# Reshaping a nanobody against ribonuclease VapC

The surface of ribonuclease VapC that this nanobody covers is built from helices and adjoining loops. It offers hydrophobic side chains, exposed backbone and several acidic residues.

Target sequence: MFIDACVIVSIITGEETAPAYDSAMAVSDAAFTSPLAAFEAIIVLSRPDHLACSFKEAEALVVDWLAERHIELREPSLPFEVLSHAVAVAQRHGVGKRRLSSFDCFHYAHARAAGEPMLTLDRLLRETDMETLPA

Starting nanobody: EVQLLESGGGLVQPGGSLRLSCAASGFTFSDYGMSWVRQAPGKGPEWVSGIIPLRGFTYYADSVKGRFTISRDNSKNTLYLQMNSLRAEDTAVYYCAKAVGRGGVRKSDYRGQGTLVTVSS

Predicted structure:
């Protein structure tokens, strides 16, 4: 399963959604994420309304957590396929007031290109044709 | 149901110390980030300190850094705030919250009744 950036933030900080994410990961065979999703989590953790820490401090927390949870940091092997999926989901869901972010379009694309479901409770991602966990 | 009960407040002279406790129940305490928030008379709520599950990482508002220490005892489902070198501006009702971040006042779905700390000569 592909681990969305919101999962990384939720579990590291112990948010209300963290138990649902932990339960879904416990029954899965393997988990992976991307450098872009990890970077988004680093940005969010560093914000004043989260940990108000440096990017290097947030990076250390994220890298330690990925290692502790045995989550693979994976680059896409098919960059044109990922781009094609990102464009397609942006066309359907990336326009208007209530739209997927550019980060989310690429998270969608990476999971789609890998043929894997996404672990996310993000409502906009769950409104796409992506198989999302928890069900 | 989630319950949080703060205790340990009281009257103390400037330069004194107090230790606040927050007894937690109704959730798996060790899985959640926790915060202390305070509200001075006639003021809005102010985030004081937080602690996250990962390695017990702690962080503080600049106004209390070096004087206050947040900690947790997961075996007792209890959050603590050790307050040293107390000042008159620390006078407030102190609440624990099942929330994380410097914006914890906006994300505090669960707060206890609070405990009053008065720092006065």
């Amino acid at each position: 399963m592909f681990i969305d950036a919101c999962v990384i933030v939720s579990i590291i900080t112990g948010e209300e959604t963290a138990p649902a994410y932990d339960s879904a990961m416990a029954v899965s065979d393997a988990a992976f994420t991307s450098p872009l999703a990890a970077f988004e989590a680093i940005i969010v953790l560093s914000r004043p309304d989260h940990l108000a820490c440096s990017f290097k401090e947030a990076e250390a927390l994220v890298v330690d957590w990925l290692a502790e949870r045995h989550i693979e940091l994976r680059e896409p092997s098919l960059p044109f396929e990922v781009l094609s999926h990102a464009v397609a989901v942006a066309q359907r869901h990336g326009v208007g007031k209530r739209r997927l972010s550019s980060f989310d379009c690429f998270h969608y694309a990476h999971a789609r290109a890998a043929g894997e479901p996404m672990l996310t409770l993000d409502r906009l991602l769950r409104e796409t044709d992506m198989e999302t966990l928890p069900a | 149901e989630v319950q949080l009960l703060e205790s340990g407040g009281g009257l103390v002279q400037p330069g004194g110390s107090l230790r606040l406790s927050c007894a937690a129940s109704g959730f798996t305490f060790s899985d959640y980030g926790m915060s202390w928030v305070r509200q001075a008379p006639g003021k809005g709520p102010e985030w004081v300190s937080g602690i996250i599950p990962l390695r017990g990482f702690t962080y503080y508002a600049d106004s209390v850094k070096g004087r206050f220490t947040i900690s947790r005892d997961n075996s007792k489902n209890t959050l603590y705030l050790q307050m040293n070198s107390l000042r008159a501006e620390d006078t407030a009702v102190y609440y624990c919250a099942k929330a994380v971040g410097r914006g914890g006042v906006r994300k505090s779905d669960y707060r206890g009744q609070g405990t009053l700390v008065t720092v006065s000569s």

Numbering runs sequentially along each chain, without an antibody scheme. All structures and outcomes here, whether gains, losses or ties, are computational predictions, not measurements. Each mutant is built on the current lead, the best design so far, and compared with it.

## L54A/G101F

Q: What happens when L54A/G101F trims a side chain in CDR2 and adds a ring in CDR3?

A: The pair is favored by the calculation and becomes the current lead. Binder A54 gives up target L61 but gains a backbone hydrogen bond with target I12. Where glycine only grazes the surface, F101 rests against target T13, E15 and H50. Either swap could be responsible.

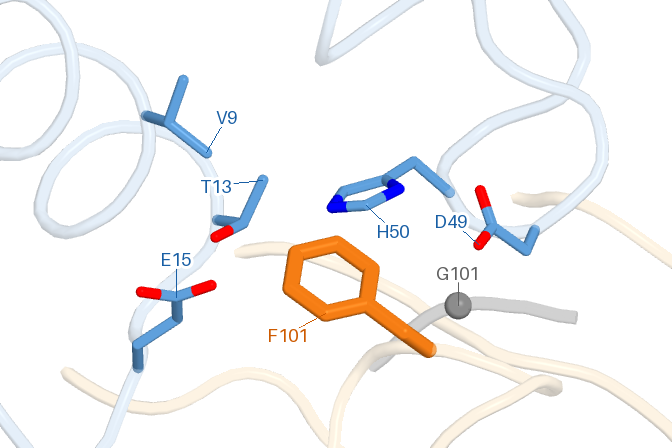
G101F beside target T13, E15 and H50, with the old side chain gray, the new one orange and target residues blue. In every panel, a dashed line is a polar contact in that particular model; the description keeps to bonds found in a majority of the models.

## R55Y/R102H

Q: How does R55Y/R102H fare, exchanging arginines for rings?

A: It is a far poorer predicted binder. In the current lead, R55 touches target L61 and forms a salt bridge with target D64, while R102 meets target D49. The mutant cannot be placed reliably, so its contacts are unknown.

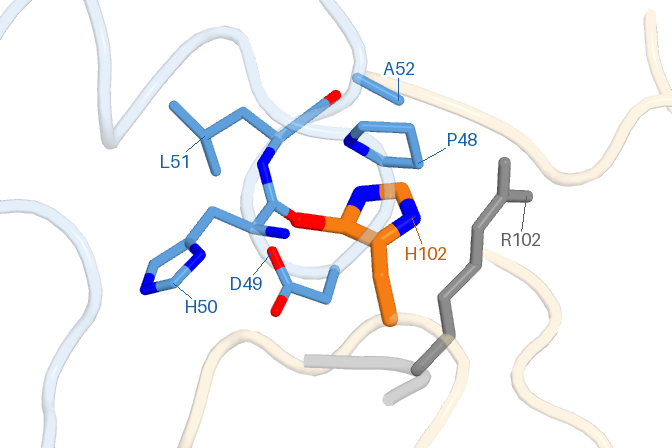
R102H beside the target loop from P48 to A52.

## Y32F/G33N

Q: What does Y32F/G33N do in CDR1?

A: It is expected to enhance affinity, and both swaps are carried forward. Binder F32 keeps target E15 and P19, while binder A99 takes over packing against target E16. N33 preserves glycine's backbone hydrogen bonds with target T13 and G14. Some CDR3 packing disappears, so the contacts do not readily explain the gain.

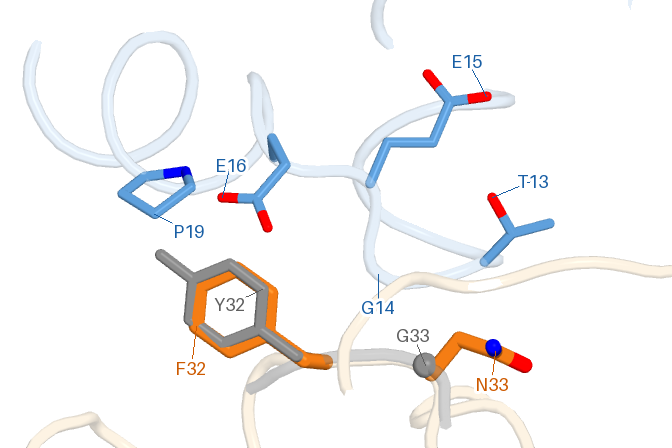
Y32F/G33N with target T13, G14, E15, E16 and P19.

## P53A/F57M

Q: What follows from P53A/F57M in CDR2?

A: The calculation strongly disfavors it and finds no dependable arrangement. Binder P53 ordinarily lies against target T13 and G14, and binder F57 against target L51, E57 and L61. Losing proline's rigidity, the broad aromatic face or both may be the cause.

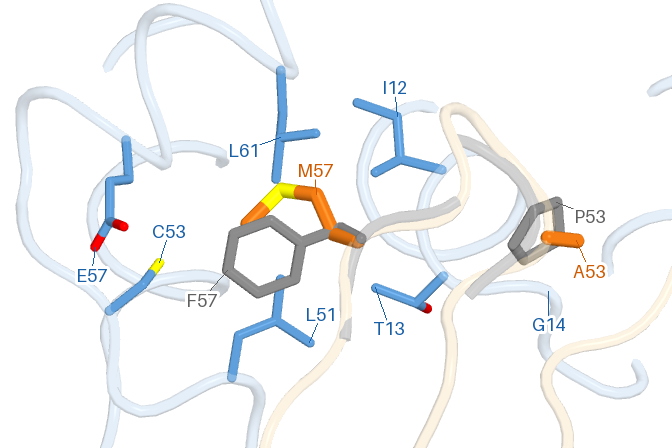
P53A/F57M laid onto the earlier design's pose, near target T13, G14, L51 and L61.

## A54M/K98R

Q: Suppose A54M/K98R enlarges two side chains. What then?

A: The result is a poorer predicted binder. M54 reaches target L61, D64 and W65 but loses the backbone bond to target I12, and R98 does not keep lysine's salt bridge with target E16. The nanobody shifts, and its F32 leaves target E15 and P19. Extra packing in one place need not improve the whole interface.

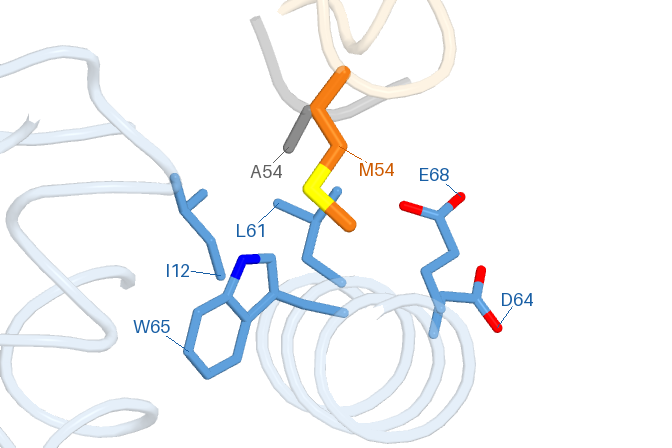
A54M among target I12, L61, D64 and W65.

## Y59I

Q: How does the branched side chain of Y59I compare with tyrosine?

A: It is expected to reduce affinity sharply. I59 still touches target L51, but binder F57 no longer does, and binder A54 loses its backbone bond to target I12. The hydrogen bonds of binder N33 also rearrange. Tyrosine may therefore help seat the surrounding residues.

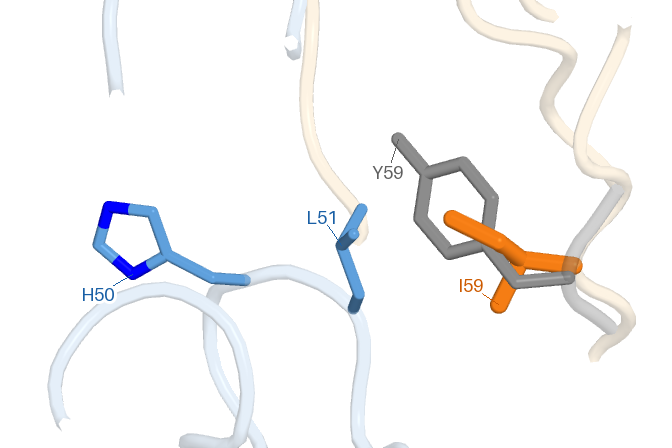
Y59I next to target H50 and L51.

## K98H/R102I

Q: Where does K98H/R102I, in CDR3, leave the design?

A: It is heavily disfavored by the calculation, with no trustworthy placement. In the current lead, K98 pairs with target E16, whereas R102 only brushes the target loop around D49. Histidine is shorter than lysine and mostly uncharged, so a lost salt bridge is plausible, though the swaps are not separated.

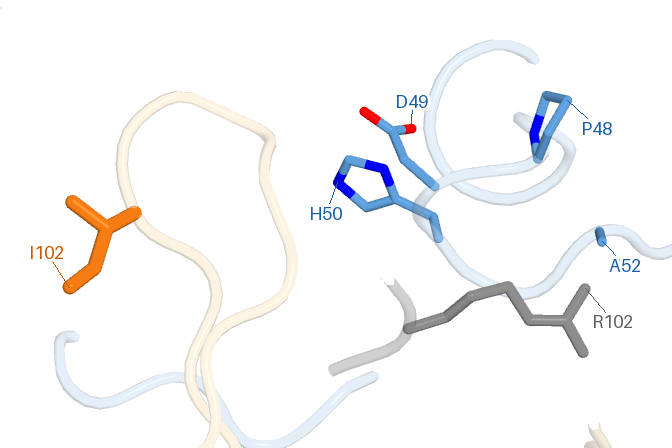
R102I laid onto the earlier design's pose, beside target P48, D49, H50 and A52.

## F32Q

Q: What comes of F32Q, an amide in place of a ring?

A: A large drop in affinity is expected. Binder F32 lies against target E15 and P19, while the glutamine mutant has no clear docking position. Both tyrosine and phenylalanine are accommodated here, suggesting that this patch suits a flat aromatic face.

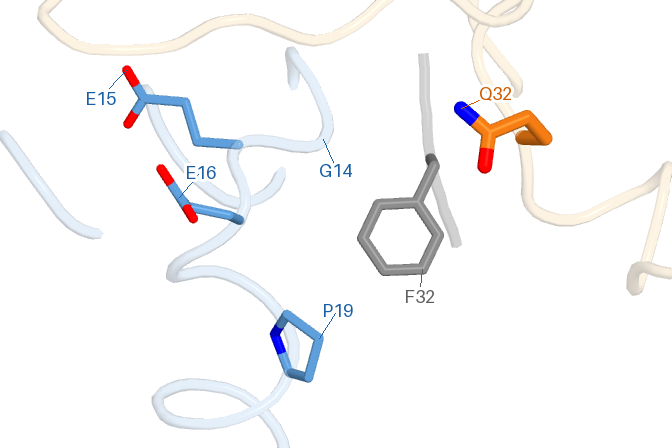
F32Q with target G14, E15, E16 and P19.

## N33G

Q: What if N33G restores the original glycine?

A: Predicted affinity is essentially unchanged, and the current lead keeps N33. The bonds to target T13 and G14 persist because they use the backbone, and CDR3 packing reshuffles. This suggests that Y32F supplies the earlier gain from Y32F/G33N.

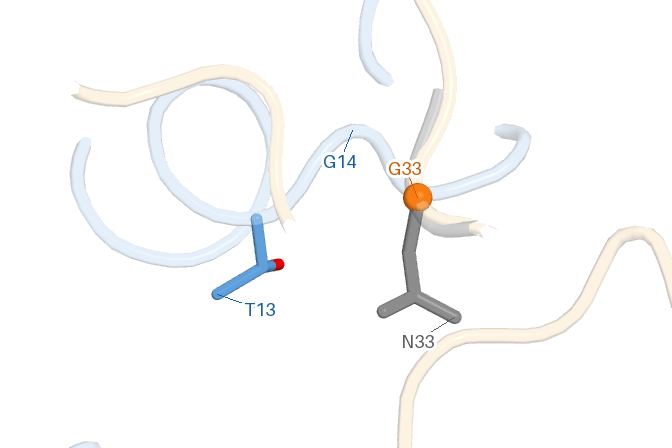
N33G against target T13 and G14.

## K98N

Q: How does the calculation treat K98N?

A: It strongly disfavors the swap, and no convincing complex emerges. Short, neutral asparagine cannot reproduce lysine's salt bridge with target E16. With nothing else changed, this is the clearest evidence that binder K98 matters.

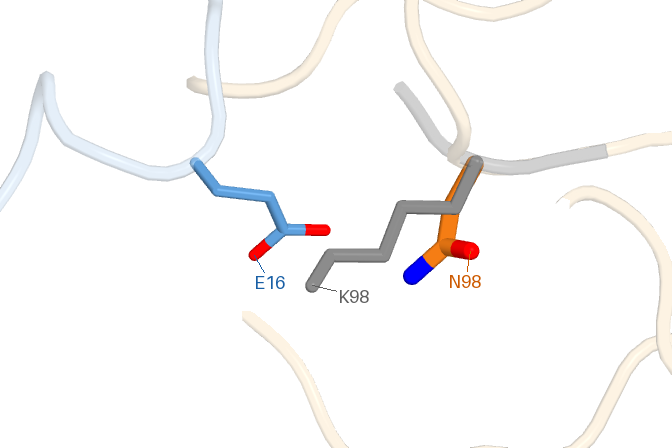
K98N laid onto the earlier design's pose, near target E16.

## Y59F

Q: What is the effect of Y59F, which removes a hydroxyl?

A: The mutant is a much poorer predicted binder, and its orientation is uncertain. Binder Y59 leans on target L51, which phenylalanine should also manage, so that contact does not explain the result. Both replacements at this position lack the hydroxyl, hinting at a role for it.

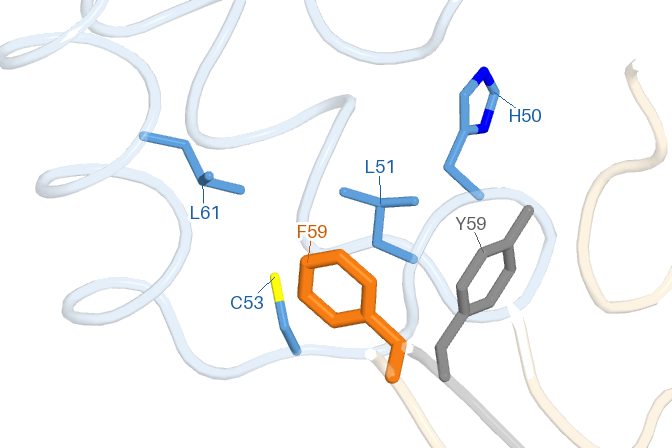
Y59F with target H50, L51, C53 and L61.

## I52L/R55M

Q: How does CDR2 respond to I52L/R55M?

A: The pair is expected to reduce affinity greatly, and the complex cannot be modelled with confidence. Binder I52 normally fits against target I12, T13 and L51, and leucine branches differently. Methionine lacks the charge that binder R55 offers target D64. Either change could contribute.

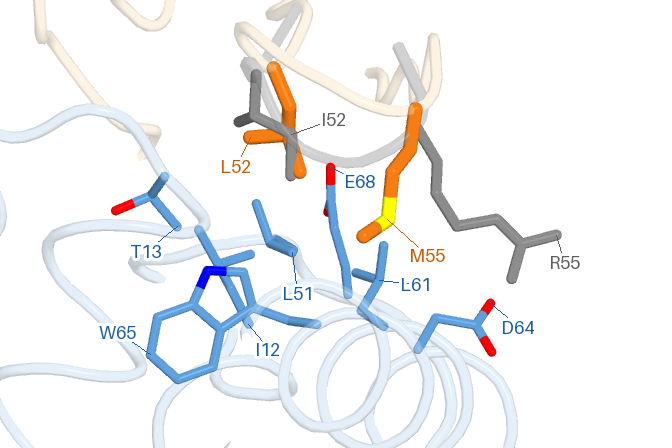
I52L/R55M near target I12, T13, L51, L61 and D64.

## F57I/R106D

Q: What about F57I/R106D, a smaller hydrophobic residue combined with a charge reversal?

A: This is a far poorer predicted binder, with no reliable fit. The ring of binder F57, which covers target L51, E57 and L61, is gone. Binder R106 has no lasting target contact, but reversing its charge could still matter against an acidic surface.

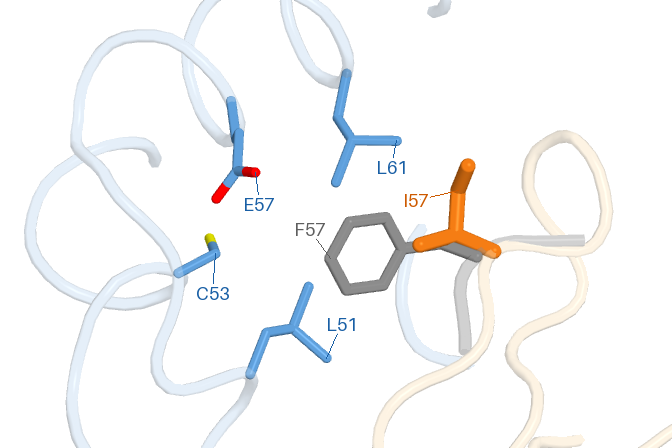
F57I among target L51, C53, E57 and L61.

## N33G/R55G

Q: What happens with glycine at both positions in N33G/R55G?

A: The calculation disfavors it. G55 loses arginine's hold on target L61 and D64, binder I52 leaves target T13 and L51, and binder A54 loses its backbone bond to target I12. Since N33G alone is neutral, R55G is the likely cause.

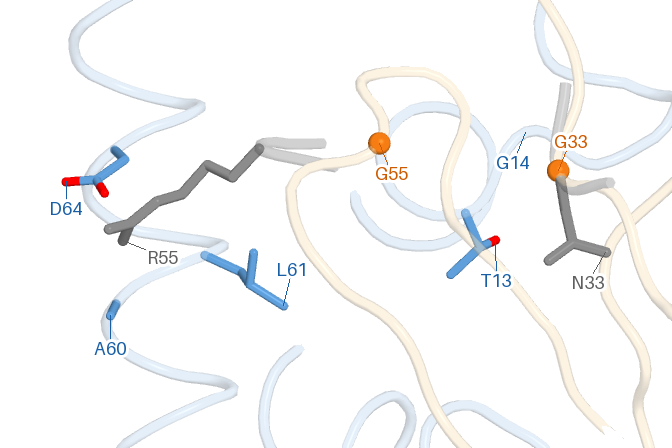
N33G/R55G with target T13, G14, L61 and D64.

## R55L/R102I

Q: How do the hydrophobic replacements in R55L/R102I perform?

A: They are expected to reduce affinity steeply, and the mutant's position is unresolved. Leucine might pack against target L61, but it cannot form a salt bridge with target D64. Binder R102 only skims the target, although its swap may share the blame.

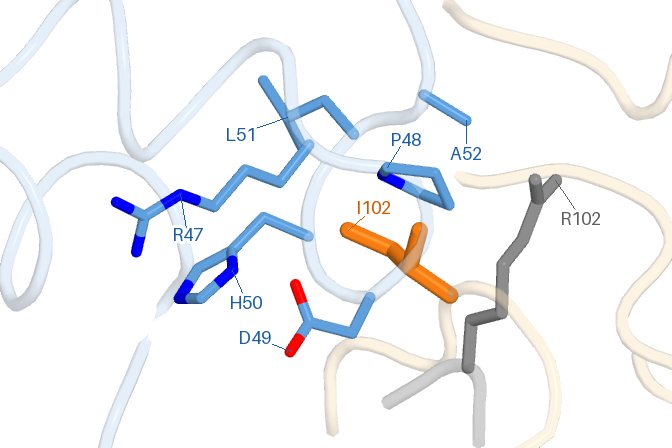
R102I beside target residues R47 to A52.

## I52L/F101Q

Q: What does I52L/F101Q bring?

A: It gives a much poorer predicted binder. L52 keeps target T13 and L51 but loses I12, while Q101 trades the ring's packing for a hydrogen bond to target E15. Binder R55 gains a salt bridge with target E68, yet backbone bonds to target I12 and T13 vanish. The new polar contacts apparently do not compensate.

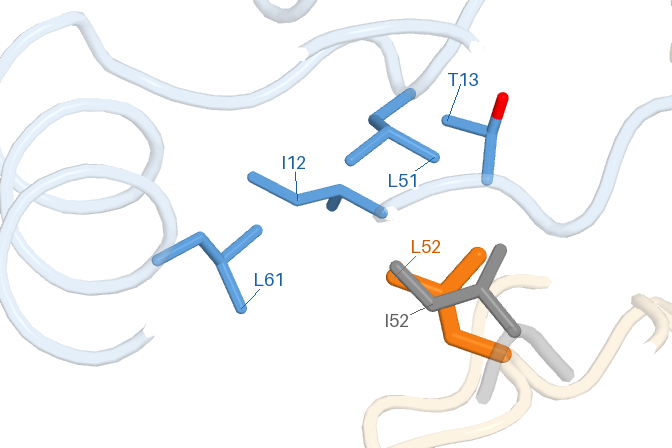
I52L with target I12, T13, L51 and L61.

## N33D

Q: What if N33D turns an amide into an acid?

A: It is strongly disfavored by the calculation, leaving no credible docked structure. Both asparagine and glycine support the backbone bonds to target T13 and G14. Aspartate is close to asparagine in size, so the likely problem is its negative charge near target E15 and E16.

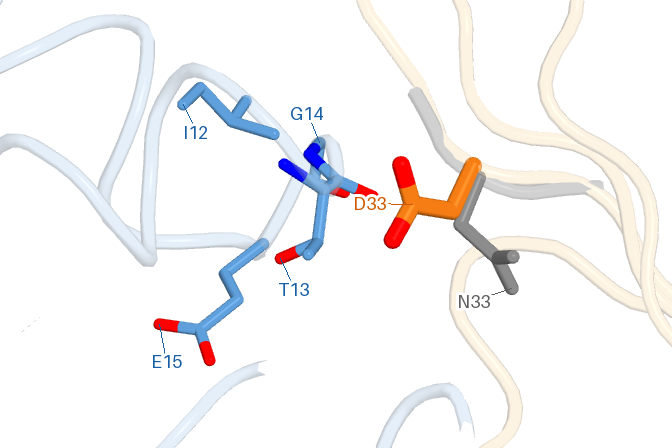
N33D laid onto the earlier design's pose, beside target I12, T13, G14 and E15.

## D31T

Q: What if D31T replaces an acid with a small neutral residue?

A: It is expected to enhance affinity and becomes the current lead. Binder D31 sits near the like-charged target D22, whereas T31 only lightly touches target G14. Relief of repulsion is a likelier explanation than new packing.

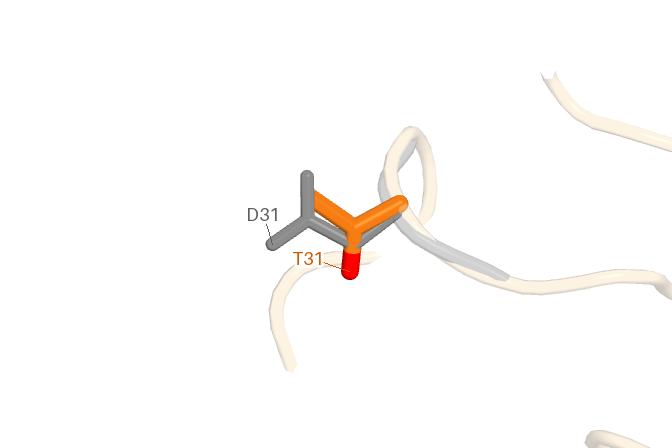
D31T, with no target residue close enough to be drawn.

## What VapC wants from a binder

The overall best design carries D31T/Y32F/G33N/L54A/G101F. It is a far better predicted binder than the starting nanobody, and its interface is modelled with moderate confidence.

Final sequence: EVQLLESGGGLVQPGGSLRLSCAASGFTFSTFNMSWVRQAPGKGPEWVSGIIPARGFTYYADSVKGRFTISRDNSKNTLYLQMNSLRAEDTAVYYCAKAVFRGGVRKSDYRGQGTLVTVSS

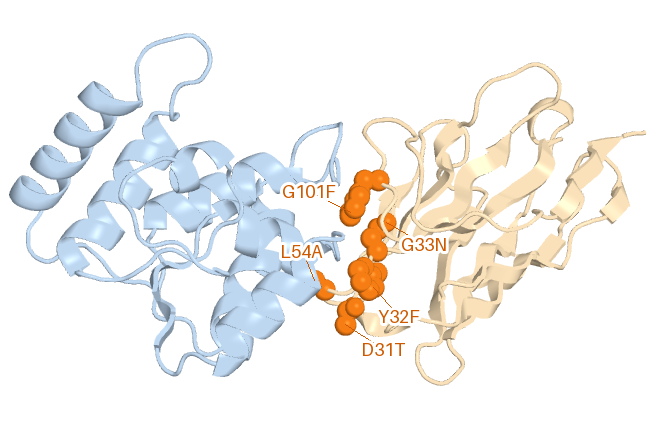
The whole final complex, with the target pale blue, the binder pale orange and side chains that differ from the start as orange spheres.

The predictions favor a binder that lies close along the backbone of target I12, T13 and G14, hydrogen bonding through its own positions 33 and 54. Asparagine or glycine serves at 33. Alanine at 54 and phenylalanine at 101 are favored as a pair.

Around that backbone contact, they favor an aromatic ring at binder position 32, preferably phenylalanine, against target E15 and P19, and tyrosine specifically at 59 against target L51. Binder I52, P53 and F57 complete the packing and appear worth keeping, although the evidence comes only from paired swaps.

Toward the target's acids, the predictions favor binder K98 opposite E16, binder R55 opposite D64 and a neutral residue such as threonine at binder position 31. They argue against negative charge at 31 or 33, removing either salt bridge, and adding side-chain contacts at the cost of the backbone hydrogen bonds.